User: The target is a GntR family transcriptional regulator from Actinomycetes, and the binder is a nanobody.

Target: MFVLIDPTTVTPVFTQIAESIATQIATGTVATGSRLPAAKELADSLGVNVHTVLRAYQELRDDGQVELRRGRGAVVLGVPTAEGVRVAVAQAAAEAKAAGIPIGTLLALIRKEYES

Starting design: QVQLQESGGGSVQAGGSLKLSCAASGRSLSTSTMGWFRQAPGQDREFVATIFGGGGTYYADSVKGRFTISRDNAKNTGYLQMNSLKPEDTAVYYCAALIAGEGEDGEDRWYWGQGTQVTVSS

Folding the sequences together gives this model.
Amino acid sequence: MFVLIDPTTVTPVFTQIAESIATQIATGTVATGSRLPAAKELADSLGVNVHTVLRAYQELRDDGQVELRRGRGAVVLGVPTAEGVRVAVAQAAAEAKAAGIPIGTLLALIRKEYES
Amino acid sequence: QVQLQESGGGSVQAGGSLKLSCAASGRSLSTSTMGWFRQAPGQDREFVATIFGGGGTYYADSVKGRFTISRDNAKNTGYLQMNSLKPEDTAVYYCAALIAGEGEDGEDRWYWGQGTQVTVSS
């Protein structure tokens, strides 16, 4: 499992770790049912405080993407999304691409609709 | 306090090579993640390469196969070997190091060098 931490952003390190793992779960790079590395192991490999990784894992659990089990560590559950949402997102992306709408514009339209 | 000082920049012809150094003082970086970033005029600073605290490496696609990141823990120094340089590699190159916080509340913190100019002529 690969995690890149970007020093040029104001996003906290634990958030960057959580977002990186969530993206890899969503893309299938990290498979449903697999185990994430032990927090100490990942922390050592990244050169970060172990509590930074623990906080990232807790955020993934709170979002429903992993389950923290005693004796089994963090087990990947998948992306917490409804089938209807997944289908609608795929359709919106396809139509935006066909119309030449940039991704930034699509994201702005989605944000506006979600917040209304 | 950690201070990072880049060196080894300069001017070369396209196809040439340069080796950048990032000397650290104030703290050992033997288990720290270190990275190289670059900034061309009028552009945002972009990722080039990283060497993780555990020793793994990762490269931007634009430099993969041409650049090699490494470090010498005895000298507390990181390196970026740049081969087959292109005019589009022209930028100020910065090193950065991530220092792990300690204890339950310790925050991880980035430190930056001041940058070294690399110019590649066509």

How does the design sit?

Model: Structures and changes in binding are all computed here, with no measurement to confirm them. Numbering is sequential along each chain.

The binder's Phe52 and Tyr58 cover the target's Phe2 and Leu4, while its Phe37, Trp110 and Trp112 gather around Pro7 in the same N-terminal loop. Binder Thr33, Gly53 and Gly54 hydrogen bond to the backbone of the target's helical Ser45 and Leu46. CDR3 packs against target Val48 and His51 and hydrogen bonds to Asn49 and Thr52.

User: Evaluate G54K with G106A: better binder, worse binder, or equivalent?

Model: A far worse binder, by prediction. The two glycines make backbone hydrogen bonds to target Ser45 and Asn49 respectively, and the variant has no reliable pose. A side chain may crowd a close approach, but either replacement could be responsible.

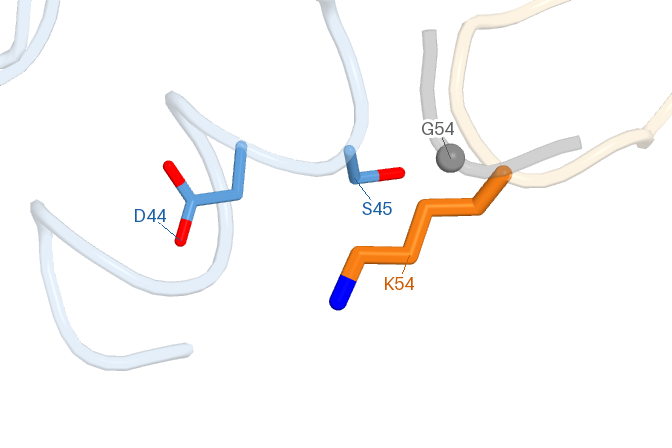
G54K near target Asp44 and Ser45, with the old side chain gray, the new one orange and target residues blue. These views use one predicted model apiece and draw its polar contacts as dashes; the description keeps to bonds found in a majority of the models.

User: What is the expected affinity change for F52M with G103T?

Model: A predicted decrease. Met52 keeps target Phe2 and Leu46 but loses Leu4, as does binder Tyr58. Binder residues 101 and 103 stop bonding to target Asn49, and Glu104 leaves target His51. New packing on target Ile5 and Thr8 apparently cannot compensate.

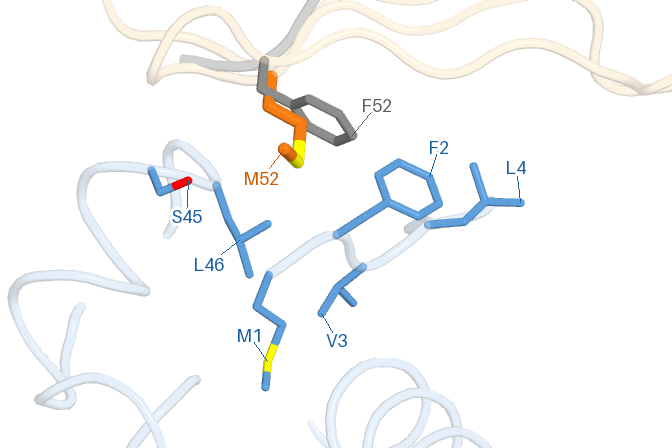
F52M with target Phe2, Leu4 and Leu46.

User: Is T31F with Y58W stronger or weaker than the template?

Model: Weaker, the model suggests. Phe31 only grazes the target, as threonine does, and Trp58 covers the same Phe2 and Leu4 as tyrosine. The larger rings find no new packing partners, though that doesn't explain the decline.

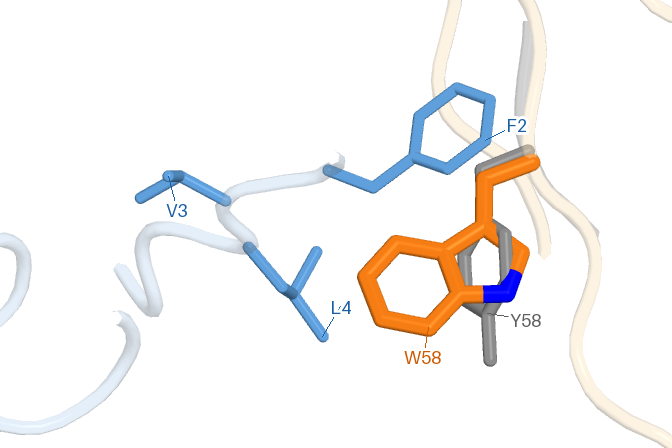
Y58W beside target Phe2, Val3 and Leu4.

User: Could E102M with G103Y weaken the interaction?

Model: Yes, it likely weakens it greatly, and no credible pose emerges. In the template, Glu102 just brushes target Asn49, while Gly103 bonds to it through the backbone. Both variants replacing Gly103 fare poorly, hinting that the loop needs its flexibility, though neither isolates it.

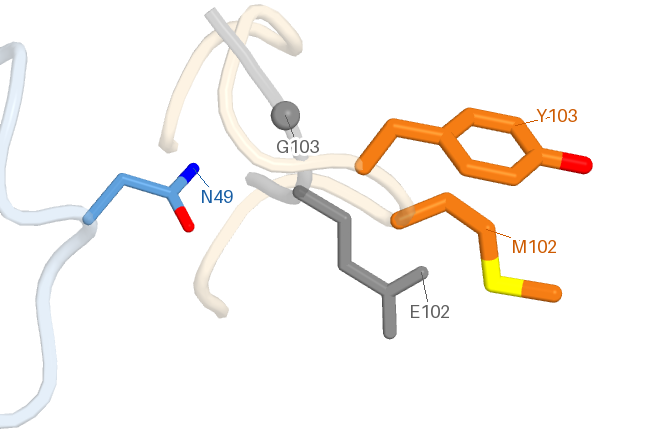
G103Y and E102M near target Asn49.

User: Would F52L with I99V outcompete the template?

Model: Yes, by prediction it would, so it becomes the template. Leu52 only skims target Val3, Ser45 and Leu46, giving up the phenylalanine's packing, and residue 99 has no lasting contact either way. Binder Leu98 gains target Ile5, while Tyr58 loses Leu4. These contacts neither explain the gain nor single out a replacement.

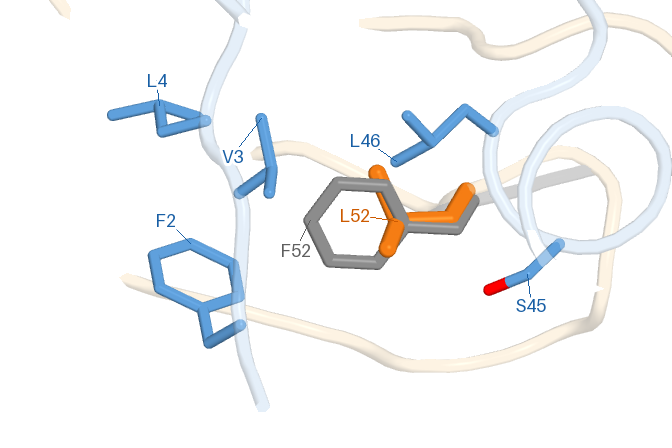
F52L among target Phe2, Val3, Leu4, Ser45 and Leu46.

User: Is T33Y expected to increase affinity?

Model: No; a decrease is expected. Tyrosine trades threonine's hydrogen bond to the target's Leu46 backbone for one to Ile5, and packs on both. Other contacts form, but binder Glu104 loses target His51. The ring may shift the fit unfavorably.

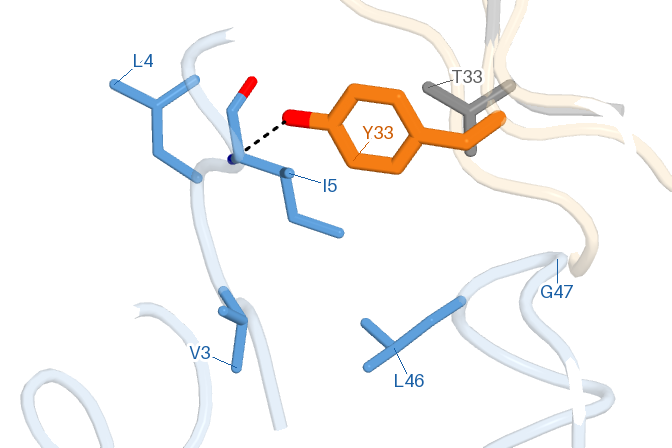
T33Y with target Ile5 and Leu46.

User: Evaluate G53A: better, worse, or equivalent?

Model: Better in the predictions, and it is carried forward. Ala53 keeps the backbone hydrogen bond to target Ser45 and adds no contact. Its methyl group may steady CDR2 in the bound shape.

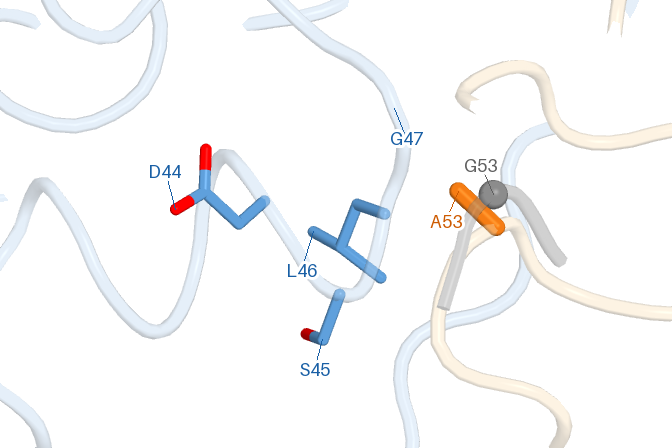
G53A beside target Asp44 through Gly47.

User: What affinity change is expected for L98I with D108T?

Model: A large computed decrease, with no dependable pose. Leu98 normally packs on target Ile5 and Val48, while Asp108 packs on Val48 and bonds to Thr52 and the Asn49 backbone. Both new side chains branch near the backbone, and either could disturb this cluster.

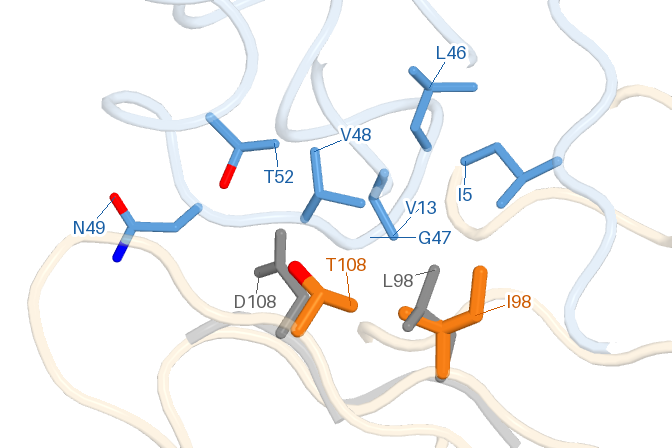
D108T and L98I around target Ile5, Val48, Asn49 and Thr52.

User: Is A100K stronger or weaker than the template?

Model: It is predicted to be weaker. Lysine keeps alanine's packing on target Val48 and reaches Gly47. CDR3 gains hydrogen bonds through Gly106 and Asp108, but Gly103 loses target Asn49 and Glu104 loses target His51. The long side chain seems to displace the loop.

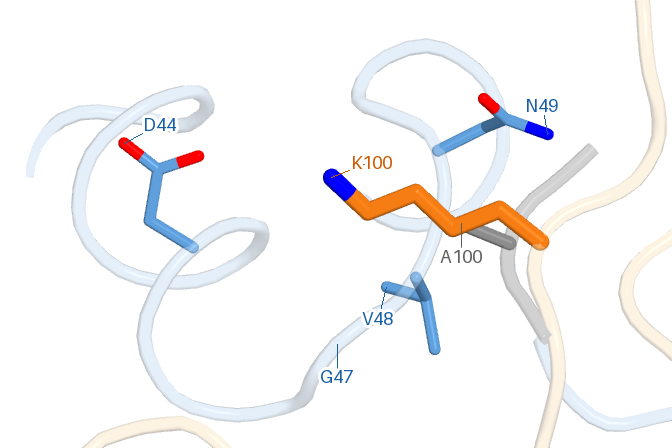
A100K beside target Gly47, Val48 and Asn49.

User: Could A53Y with G54N weaken the interaction?

Model: Yes, a severe weakening is predicted, and the pose becomes uncertain. Both template residues bond backbone to backbone with target Ser45, which probably leaves little room for larger side chains. Their separate effects are unknown.

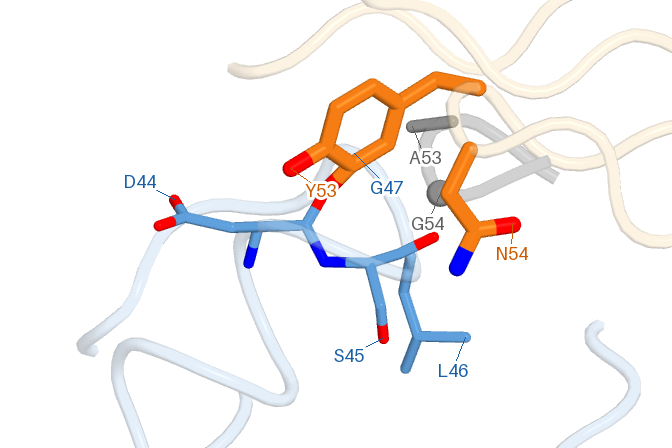
A53Y and G54N near target Asp44 through Gly47.

User: Would L52R outcompete the template?

Model: No, it is expected to lose by a wide margin. Where leucine touches lightly, arginine bonds to target Ser45 and the Val3 backbone and packs on Ser45 and Leu46. However, binder Gly54 loses its Ser45 bond, Thr50 leaves target Leu4 and Phe37 leaves target Thr8. A bulky charge seems ill suited to this largely hydrophobic spot.

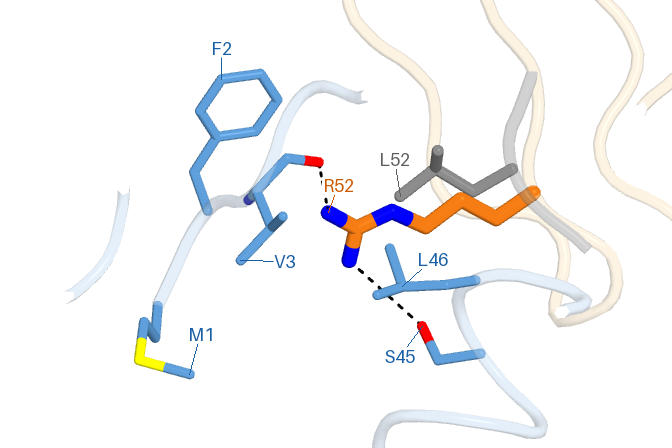
L52R with target Val3, Ser45 and Leu46.

User: Is T50E expected to increase affinity?

Model: No; little change is expected, so the template stays. Glutamate keeps the packing on target Leu4 and adds a hydrogen bond to the Ile5 backbone. The cost of shielding a charge from water may cancel that gain.

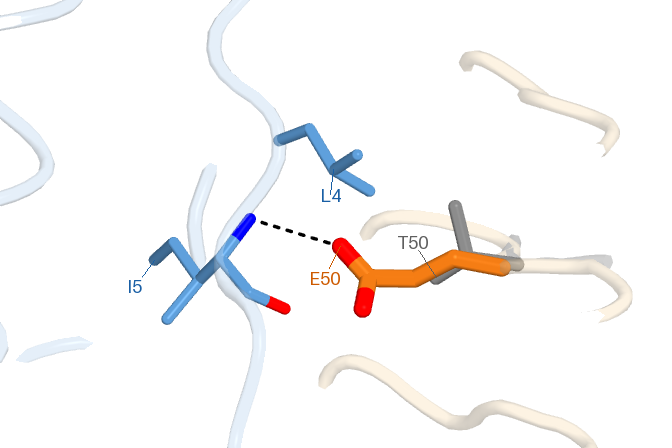
T50E beside target Leu4 and Ile5.

User: Evaluate A100Y: better, worse, or equivalent?

Model: Far worse, as modelled. Alanine rests against target Val48, whereas tyrosine yields no trustworthy pose. Together with the lysine variant, this suggests a tight space.

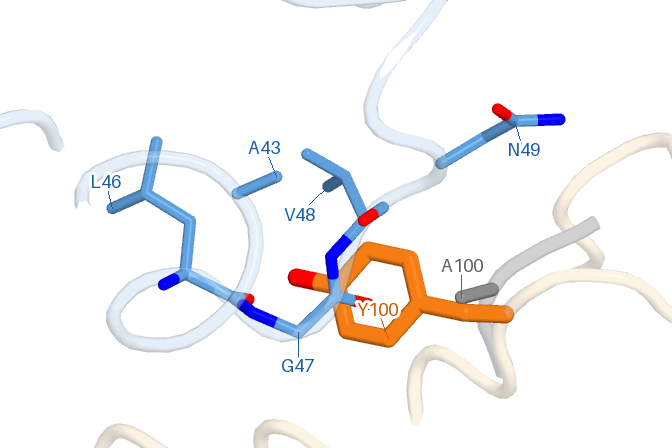
A100Y laid onto the earlier design's pose, near target Leu46 through Asn49.

User: What is the expected affinity change for T31K with Y58R?

Model: A predicted increase, making this the template. Lys31 only brushes target Gly47, like threonine, and Arg58 takes over tyrosine's packing on target Phe2. Arginine can pair favorably with an aromatic ring, but the unchanged contacts leave the cause open.

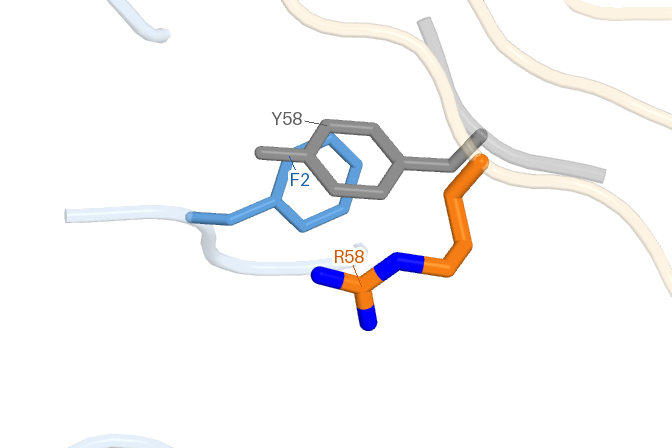
Y58R beside target Phe2.

User: Is D105E stronger or weaker than the template?

Model: Neither; it is computed to be about on par, and is not kept. Both acids lack a stable target contact, so the extra length probably matters little.

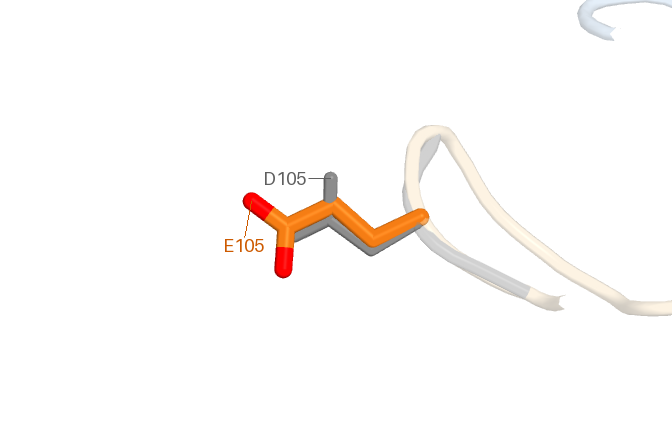
D105E, with no target residue close enough to draw.

User: Could R58K with D105E weaken the interaction?

Model: Unlikely; predicted binding stays similar, and the template stands. Lys58 packs on target Phe2 as arginine does, and Glu105 again has no lasting contact. Since D105E alone is neutral, either positive side chain appears to serve at 58.

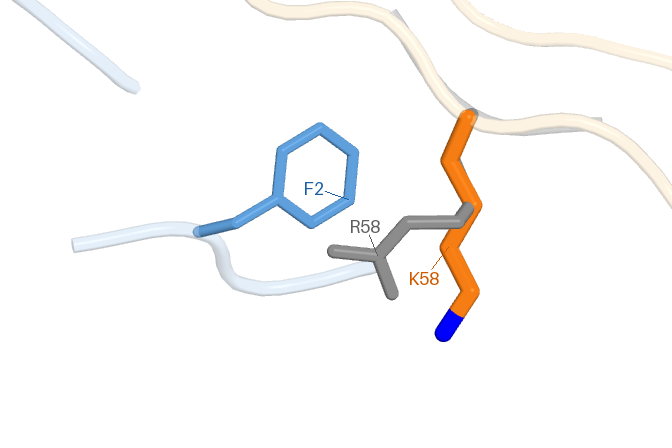
R58K beside target Phe2.

User: Would T33Y with D108N outcompete the template?

Model: No, it is predicted to lose heavily. Tyr33 again swaps target Leu46 for Ile5 as its bonding partner, and binder Glu104 again loses target His51. Asn108 keeps aspartate's contacts with target Val48, Asn49 and Thr52. Losing the charge may add to tyrosine's penalty, but D108N is not isolated.

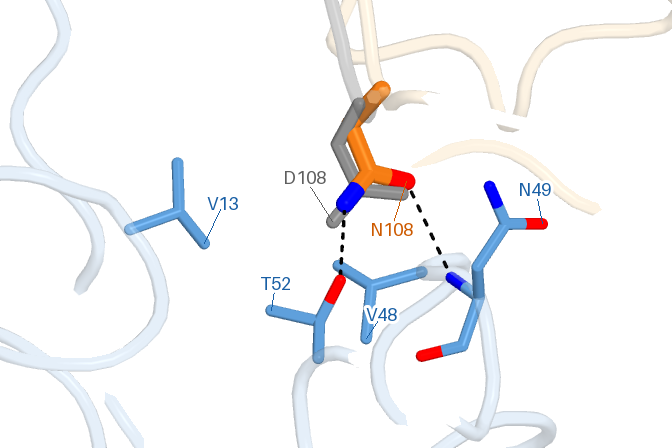
D108N with target Val48, Asn49 and Thr52.

User: Is G106Q with W110Y expected to increase affinity?

Model: No; a decrease is expected. Gln106 keeps the backbone bond to target Asn49, and Tyr110 still packs on target Ile5 and Pro7. The contacts don't explain the drop, though a smaller ring or a stiffer loop could contribute.

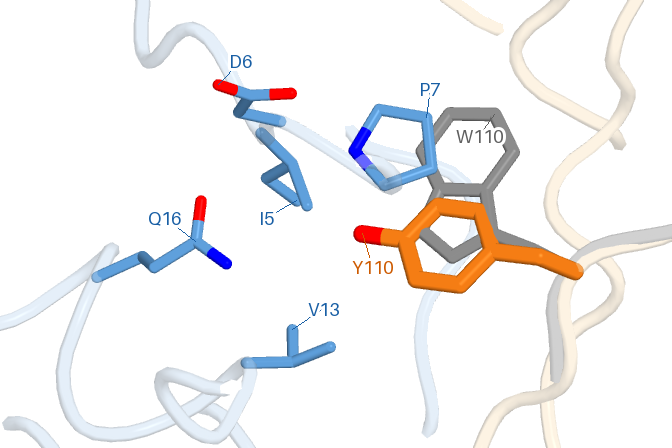
W110Y near target Ile5 and Pro7.

User: Which design is best overall, and what does this target want?

Model: The best carries T31K, F52L, G53A, Y58R and I99V. It has a confidently modelled interface and is predicted to bind far better than the start.

Final design: QVQLQESGGGSVQAGGSLKLSCAASGRSLSKSTMGWFRQAPGQDREFVATILAGGGTRYADSVKGRFTISRDNAKNTGYLQMNSLKPEDTAVYYCAALVAGEGEDGEDRWYWGQGTQVTVSS

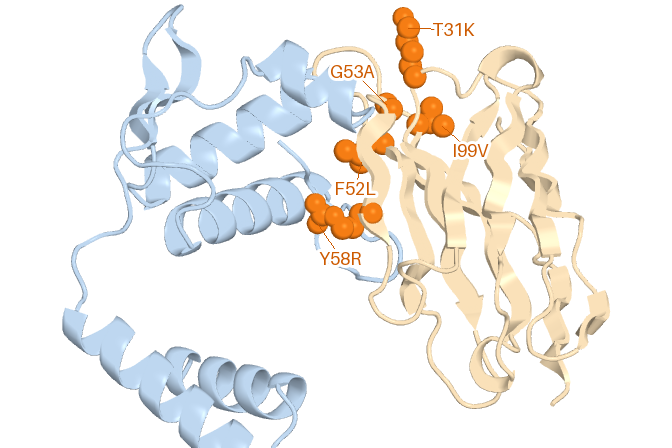
The final complex, with the target pale blue, the binder pale orange and side chains that differ from the start as orange spheres.

The predictions favor mostly hydrophobic cover for the target's N-terminal loop. In the final model, binder Leu52 packs on Phe2 and Leu46, Phe47 and Thr50 meet Leu4, and Phe37, Trp110 and Trp112 surround Pro7. Arginine or lysine suits binder position 58, against target Phe2.

Along the target's Ser45 and Leu46, they favor small residues that keep the backbone bonds: binder Thr33, Ala53 and Gly54. Around target Val48 and Asn49, they favor keeping binder Leu98, Ala100, Asp108 and the CDR3 glycines, although only Ala100 is varied alone.

They disfavor tyrosine at binder position 33, arginine at 52, and long or bulky side chains at 100. Extra contacts do not by themselves improve predicted binding, especially when existing ones are displaced.